Substitutions in a minibinder against a DUF4375 protein

The target was a DUF4375 domain-containing protein from Bacillota.

Target sequence, possibly a single domain: MGLDIRVFKNLKVVENPQLDEDGAVENCETEWTPGESMKWSEEHFPGRGEGVDPDKVYTWEDSFSFRAGSYSGYGWWRRKLEEFKGDNAFQELINFADNEGTIGPVVSKKLAKDFNEHADAAREYARTLGDAGEVWLYLYDDWKKAFEMASENGAVDFY

Starting minibinder: QRYFPLTREYAEFKQKMFIRKVKFYFKRYMKKHGDSEELREFLKAFIREIRRRFRQFLKDNGLGN

Predicted starting complex, target first:
């Protein structure tokens, strides 16, 4: 089991959406609802979803998805991110859920700035990680793209 | 990182999210490979089995009714 990430650019509310008995959207290729996942993450990490309404169904302009890793692999990746620059950056991702939730456009803008500002240093840091550095840096770049995209009235869905 | 103890409420949340994830991947499979009554009936049976196993899991952990 592991963490999957779906990223949306320029969310737009769907009027009169169709949801099944479990709250799932009818067409997941064009619709998304933050739903109970976001309600849970807002309860435990208030504010991370600012700019997204958990009770809405959305469509979007563009999307991107990737596998963040197994739960242990994502844990390792975030620990290295914290060792890298955690005192100065990335805290809204480091201190967040690892299995569910929503990060909204406001927080994504701040995180995108963090990833962009430290990108050159991240390449140097990855060299210090030996054989694992290539994978660590690959994920760094995926997360950078995610928050850059989501900062444009979007969201990052942890599932 | 925050740890979430196993309560009935947290277990029910995780079950809901697991069913959502199963439906997400199944619906994507149907969009890519074709929609059929057989696939829909399989999904229904699979979700029914997930719910049955979850009820047993709650019982086995002292969280059942």
């Amino acid at each position: 089991m592991g963490l999957d990430i779906r990223v949306f650019k320029n969310l737009k509310v769907v009027e009169n959406p169709q949801l099944d008995e479990d709250g799932a959207v009818e067409n997941c290729e064009t619709e998304w609802t933050p739903g109970e996942s976001m309600k849970w993450s807002e309860e435990h990490f208030p504010g991370r979803g600012e700019g997204v309404d958990p009770d809405k169904v959305y469509t979007w302009e563009d999307s991107f998805s990737f596998r963040a890793g197994s739960y242990s692999g994502y844990g390792w990746w975030r620990r290295k991110l914290e060792e890298f620059k955690g005192d100065n950056a990335f805290q809204e991702l480091i201190n967040f859920a690892d299995n569910e939730g929503t990060i909204g456009p406001v927080v994504s803008k701040k995180l995108a700035k963090d990833f962009n500002e430290h990108a050159d240093a991240a390449r140097e840091y990855a060299r210090t990680l030996g054989d694992a550095g290539e994978v660590w840096l690959y994920l760094y770049d995926d997360w950078k793209k995610a928050f850059e995209m989501a900062s444009e009235n979007g969201a990052v869905d942890f599932y | 990182q925050r740890y979430f103890p196993l309560t009935r409420e947290y277990a029910e949340f995780k079950q809901k999210m697991f069913i959502r994830k199963v439906k997400f991947y199944f619906k994507r499979y149907m969009k890519k490979h074709g929609d059929s009554e057989e696939l829909r009936e399989f999904l229904k049976a699979f979700i029914r089995e997930i719910r049955r196993r979850f009820r047993q899991f709650l019982k086995d952990n002292g969280l059942g009714n």

All structures and outcomes here were predicted by computation and judged at the binding interface, not measured.

The first mutant carried F13D in the binder's first helix, where F13 had rested against the target's S37, W40 and E100. By the model, it was far less likely to bind than the starting design, which remained the current lead. No reliable bound arrangement emerged. Aspartate probably failed both by removing an aromatic surface from W40 and by placing negative charge near E100.

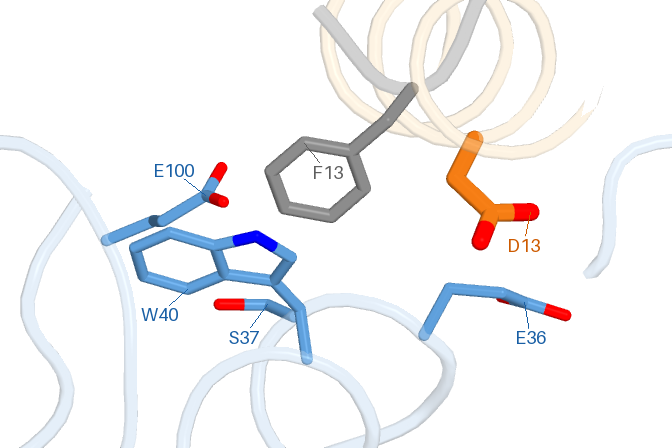
F13D is shown near the target's E36, S37, W40 and E100, with the old side chain gray, the new one orange and target residues blue. Dashes in these pictures mark polar contacts in a single prediction; the text counts only contacts that most of the models share.

R20Y replaced a first-helix arginine that only grazed the target's T33 and P34. The predicted chance of binding hardly moved, and R20 stayed. The tyrosine lay against the target's D22 and A24 and hydrogen-bonded to the D22 backbone, but these new contacts brought no evident benefit.

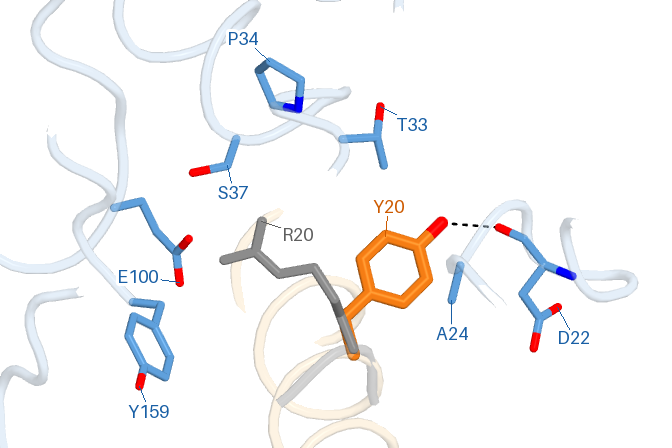
R20Y is shown with the target's D22, A24, T33, P34, S37, E100 and Y159.

K27R changed a first-helix lysine that formed a salt bridge with the target's D20 and a hydrogen bond to the backbone of its V25. The model rated this mutant more likely to bind, and it became the current lead. Arginine kept those interactions and also lay along the target's E26, pairing with its charge, while the binder's K23 gained a salt bridge to E21. The longer reach and broad guanidinium group of arginine probably suited a loop with so many carboxylates.

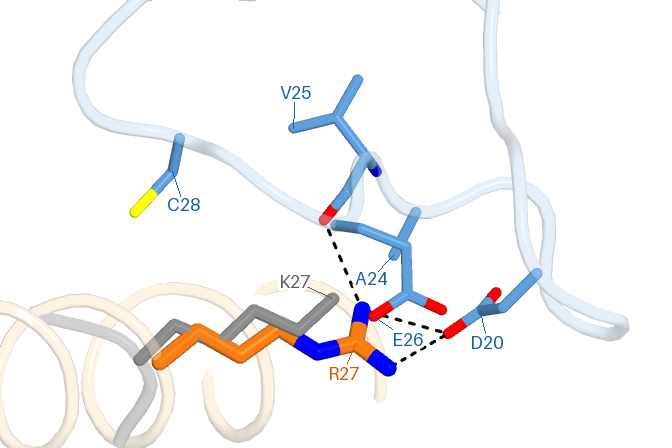
K27R is shown with the target's D20, A24, V25, E26 and C28.

One helical turn away, K23D reversed the charge of the lysine paired with the target's D20, E21 and D22. Binding became far less likely in the model, so K23 was retained. The aspartate made no lasting contact, the binder's R27 lost the target's E26, and its M17 lost E36. A new salt bridge from the binder's K16 to E36 did not compensate. Repulsion from the acidic loop was the likely cause.

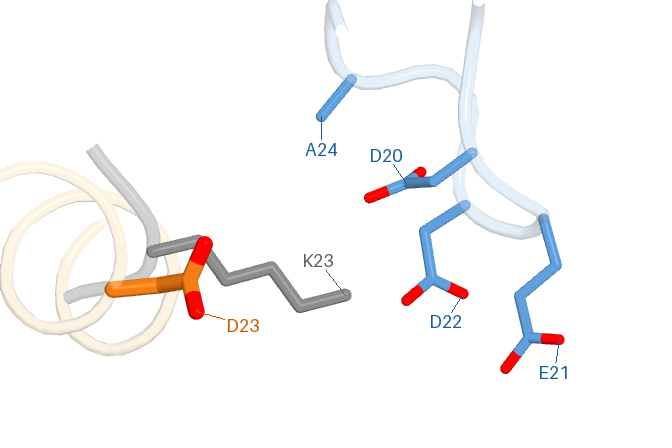
K23D is shown with the target's D20, E21, D22 and A24.

K31A shortened a lysine, late in the first helix, that leaned on the target's E29. This mutant was more likely to bind, by the model, and took over as the current lead. Alanine still touched E29, while the binder's F18, K21 and R28 lost contacts with the target's M1, D4 and C28, respectively. The contacts did not explain the gain, though alanine's preference for helices may have contributed.

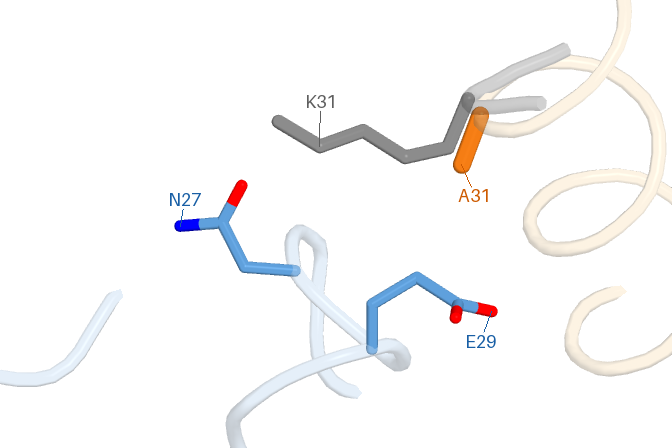
K31A is shown with the target's N27 and E29.

The next mutant combined F4N+F13M+M17Y. F4, in the binder's opening loop, had nestled against the target's W40, H44 and F45. F13 had met S37, W40 and E100, and M17 had met E36, S37 and E100. The model found this mutant far less likely to bind, and it was dropped. It could not be placed on the target with any certainty. Losing aromatic rings around W40 or crowding position 17 could have been responsible, but the substitutions were not tested separately.

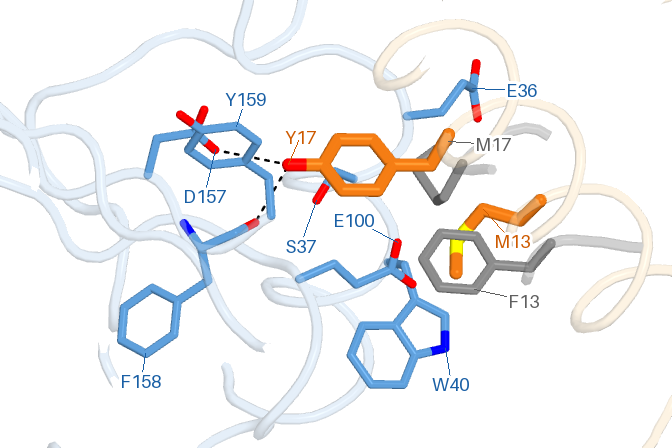
M17Y and F13M are shown with the target's E36, S37, W40, E100, D157, F158 and Y159.

G64A altered a glycine in the binder's tail that had no regular contact with the target. The mutant was about as likely to bind as the current lead, by the model, and was not adopted. Alanine also stayed clear of the target, although the binder's F18 regained its contact with M1.

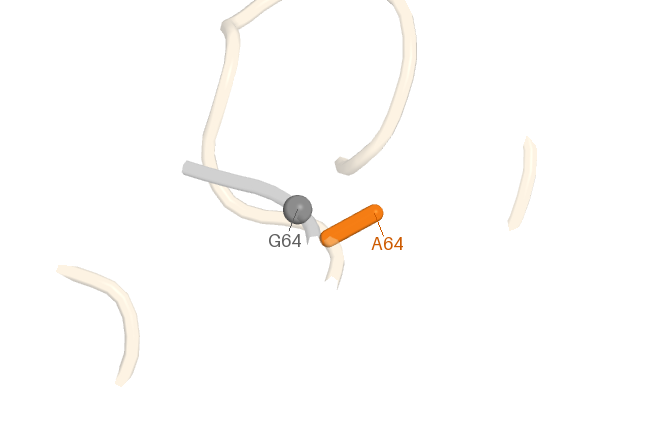
G64A is shown with no target residue near enough to draw.

F24Y+Y25F+K32R made three conservative changes in the first helix. F24 had sat against the target's R6, C28 and Y159, Y25 had touched Y159 and hydrogen-bonded to D4, and K32 had had no lasting partner. The predicted likelihood of binding rose, and all three were carried into the current lead.

Y24 kept the old ring's contacts and added a hydrogen bond to R6. F25 stayed against Y159 without the bond to D4, and R32 reached the target's E29 to form a salt bridge. Elsewhere, the binder's Q1, F18 and K21 picked up the target's R78, M1 and D4, respectively. The new polar contacts plausibly helped, but no single substitution could be credited.

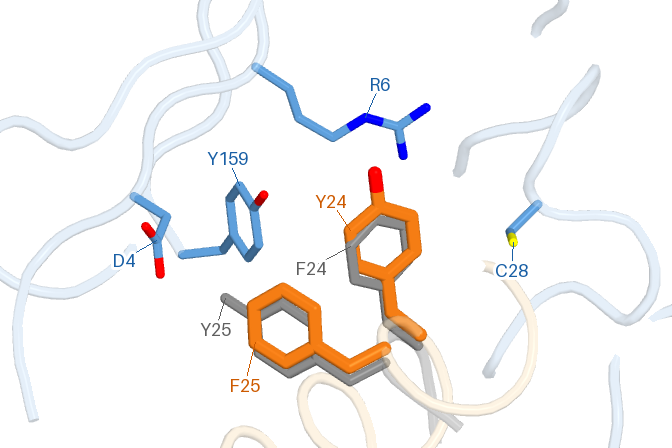
F24Y and Y25F are shown with the target's D4, R6, C28 and Y159.

Q1G removed the binder's N-terminal side chain. The glutamine had lain against the target's R78 and hydrogen-bonded to it and to the G75 backbone. The model saw binding as no more or less likely, and Q1 was kept. Glycine only brushed R78, suggesting that bonds made by this probably mobile chain end were worth little.

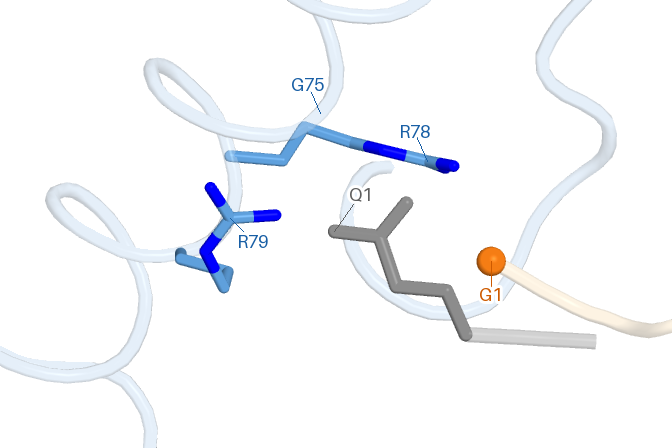
Q1G is shown with the target's G75, R78 and R79.

Y24R replaced the tyrosine that hydrogen-bonded to the target's R6 and rested on R6, C28 and Y159. This mutant was less likely to bind, by the model, and was set aside. Arginine still touched C28 and Y159 but brought its positive charge close to R6. The binder's K21 gained a salt bridge to the target's E100 and lost its bond to the G2 backbone, while the binder's Q1 and F18 also lost contacts. Exchanging a hydrogen bond for repulsion probably accounted for the decline.

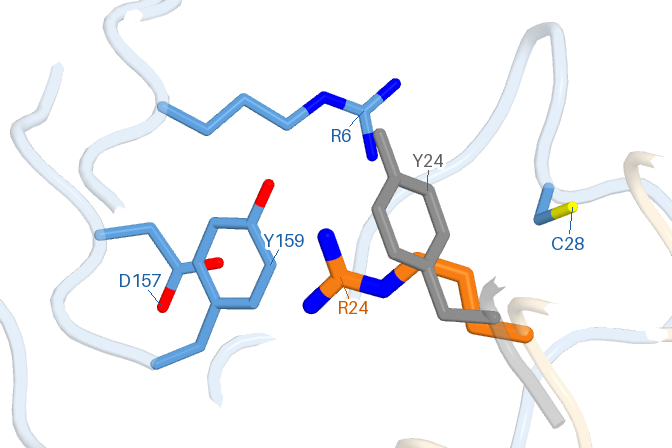
Y24R is shown with the target's R6, C28, D157 and Y159.

K16L put a hydrophobic residue in place of a first-helix lysine with no regular target partner. The modelled likelihood of binding was essentially unchanged, so the current lead stood. Leucine touched the target's D22 and E36, acidic residues that presumably offered little reward to a nonpolar side chain.

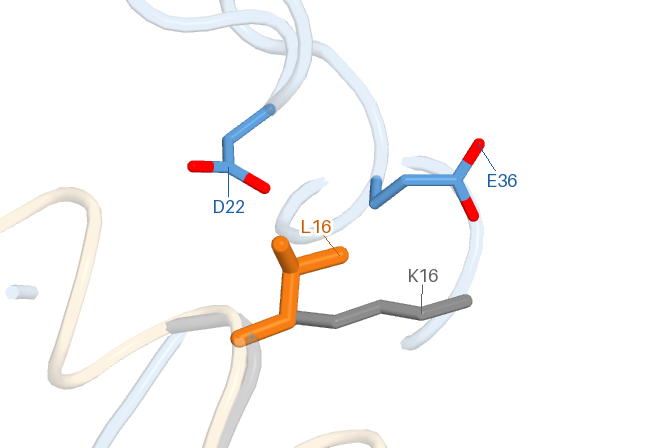
K16L is shown with the target's D22 and E36.

R2E+K21A+R28F replaced three basic residues. R2, in the opening loop, had hydrogen-bonded to the target's H44 backbone and lain against F45. K21 had bonded to the G2 and Y159 backbones, paired with D4 and leaned on Y159, though close to the like charge of R67. R28 had only skimmed C28, E29 and Y159. By the model, the mutant was much less likely to bind, and none of it was kept.

E2 and A21 made no lasting contacts, while F28 touched the target's E29. The binder's Y24 lost its bond to R6 and picked up the target's A24 and V25, hinting at a shifted helix. Removing so much positive charge opposite a largely acidic surface may have hurt, but the blame could not be divided.

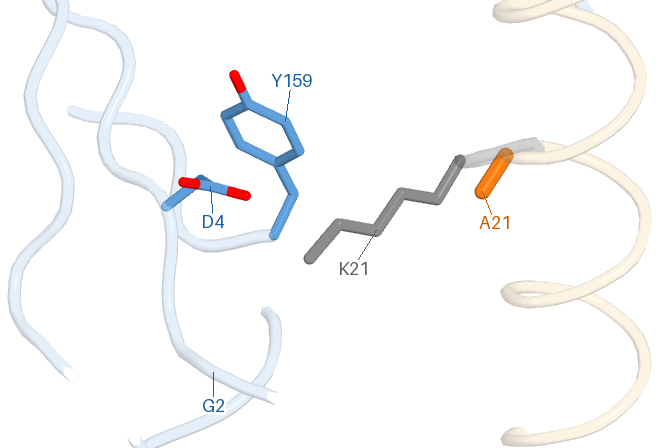
K21A is shown with the target's G2, D4 and Y159.

N65D added a negative charge at the binder's C-terminus, where asparagine had not engaged the target. It left binding about equally likely in the model and was not retained. Aspartate made no contact either, so the charge was probably too remote to matter.

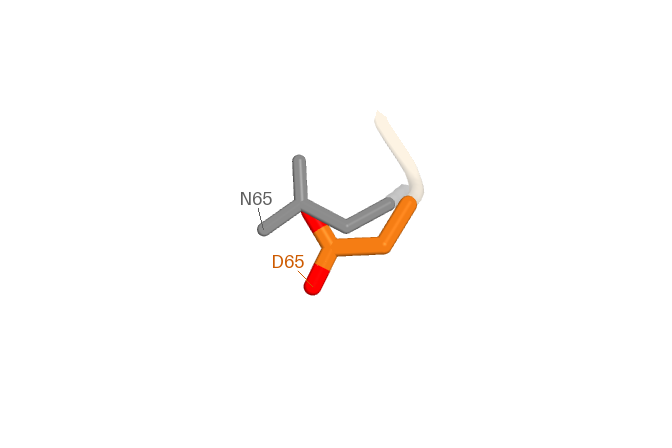
N65D is shown with no target residue within drawing range.

In Q1G+S36T+R53D, only Q1 had touched the target, at G75 and R78. S36, in a binder loop, and R53, in the second helix, had no regular partners there. The model judged the mutant about as likely to bind as the current lead, which stayed in place. Glycine again just grazed R78, and T36 and D53 remained out of contact. Unlike at position 23, a charge reversal was tolerated here, probably because it lay outside the interface.

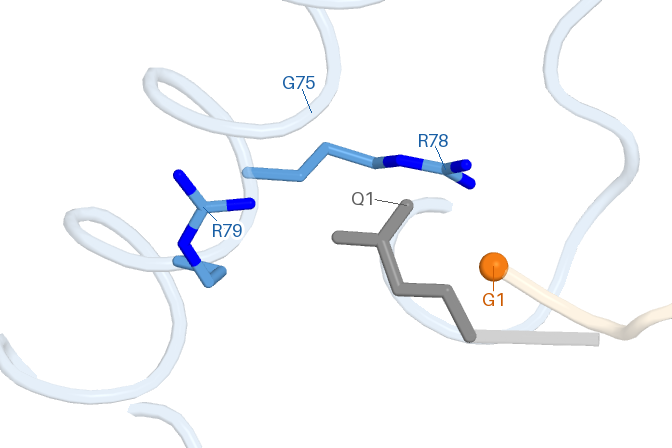
Q1G is shown beside the target's G75, R78 and R79.

K21T changed only the lysine that engaged the target's G2, D4 and Y159 near R67. The predicted chance of binding stayed about level, and K21 remained. Threonine made only a glancing contact with Y159, and the binder's Q1 lost its bond to R78. The lysine's bonds may have been offset by repulsion from R67 and the cost of shedding water. This also cautioned against blaming K21A alone for the result of R2E+K21A+R28F.

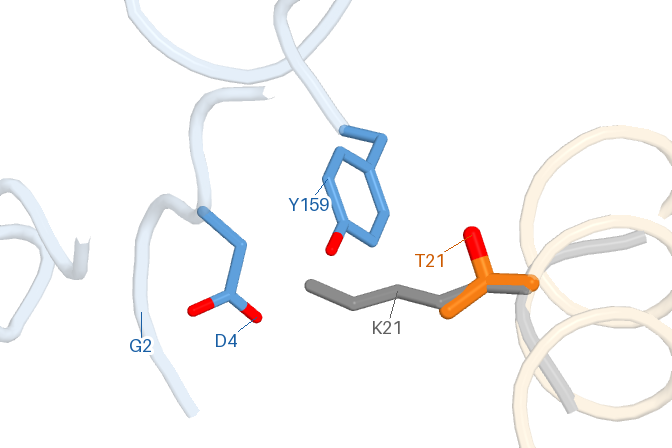
K21T is shown with the target's G2, D4 and Y159.

Q1E made the glutamine that contacted the target's G75 and R78 acidic. Binding was neither more nor less likely, by the model, and the substitution was left out. Glutamate formed no lasting contact, even with the positively charged R78. As with glycine, this suggested that position 1 contributed little.

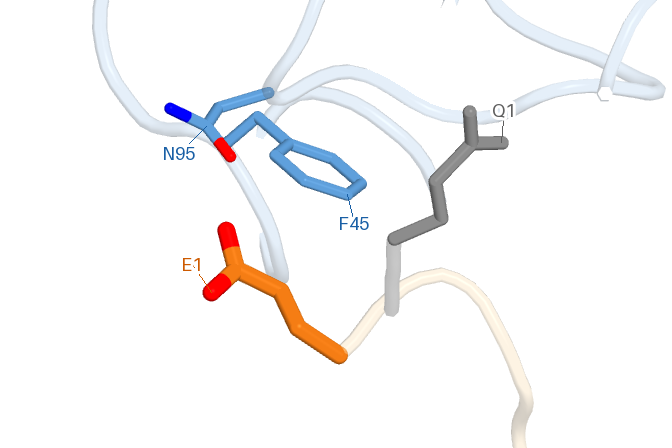
Q1E is shown with the target's F45 and N95, with the old binder laid onto the new pose.

F46K put a charge in place of a second-helix phenylalanine that did not engage the target. The model gave this mutant much the same chance of binding, and F46 was kept. Lysine found no target partner, and the links from the binder's Q1 to R78 and from its K23 to E21 disappeared without apparent cost. An interface prediction says little about whether such a change would weaken the binder's own fold.

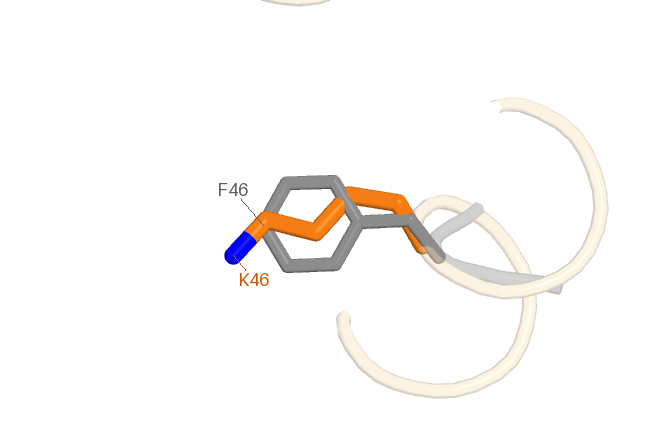
F46K is shown with no target residue close enough to appear.

Y24W enlarged the ring that sat against the target's R6, C28 and Y159 and hydrogen-bonded to R6. The mutant was less likely to bind in the model, so tyrosine stayed. Tryptophan touched the same residues but made no hydrogen bond to R6. The binder's F25 lost Y159 and its K21 lost the G2 backbone, while its R27 gained contact with C28. The bulkier ring probably unsettled its neighbours as well as giving up the hydroxyl's bond.

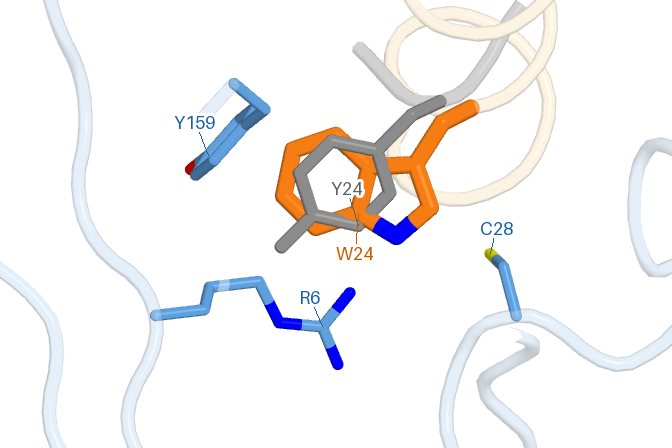
Y24W is shown with the target's R6, C28 and Y159.

R2K+F4Y+F18L changed the opening loop and the first helix. R2 had contacted the target's H44 backbone and F45, F4 had rested on W40, H44 and F45, and F18 had touched M1. The model rated binding less likely, and the current lead was unchanged. K2 hydrogen-bonded instead to the target's I94 backbone and N95, Y4 kept W40 and H44 but not F45, and L18 lost M1. The loop's departure from F45 may have mattered, although no substitution was isolated.

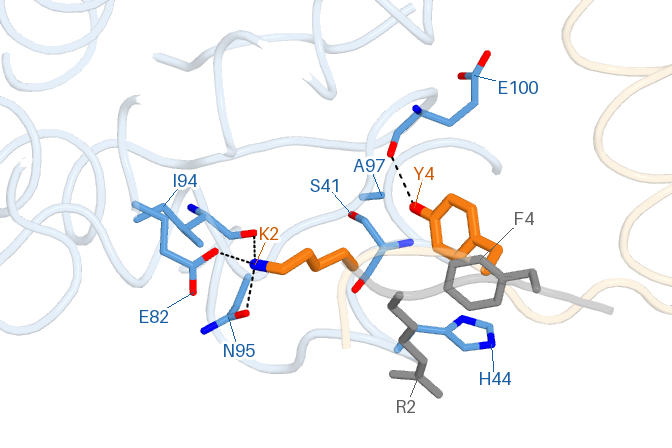
F4Y and R2K are shown with the target's S41, H44, E82, I94, N95, A97 and E100.

The best design overall carried F24Y+Y25F+K27R+K31A+K32R. By the model, it was far more likely to bind than the starting design, and its interface was predicted with confidence.

Final minibinder: QRYFPLTREYAEFKQKMFIRKVKYFFRRYMARHGDSEELREFLKAFIREIRRRFRQFLKDNGLGN

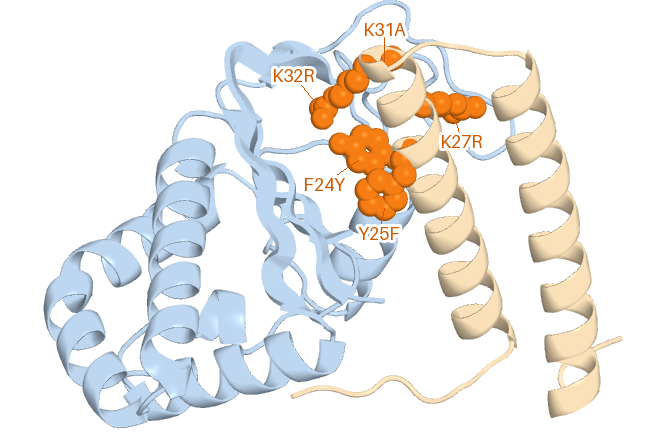
The whole final complex is shown with the target pale blue, the binder pale orange and the side chains that differ from the start as orange spheres.

The predictions favored a binder whose first helix and opening loop matched several kinds of target surface. Around the target's W40, H44 and F45, they favored aromatic rings at binder positions 4 and 13, with Y10 and M17 alongside. Position 13 did not tolerate aspartate, while the evidence for F4, M17 and the neighbouring R2 came only from combined mutants.

Opposite the target's acidic loop from D20 to E26, the model favored positive charge, with lysine at 23 and arginine rather than lysine at 27. An acid at 23 was among the clearest things to avoid. Against the target's R6, C28 and Y159, it preferred tyrosine at 24 to either the like-charged arginine or the larger tryptophan. Near the target's E29 it favored alanine at 31, while F25 and R32 were supported only in combination with Y24.

The substitutions tried singly at binder positions 1, 16, 20, 21, 46, 64 and 65 made little predicted difference, even where contacts appeared or vanished. Above all, the predictions favored preserving the aromatic contacts, keeping basic side chains against the acidic loop, and avoiding like charge or extra bulk beside the target's R6.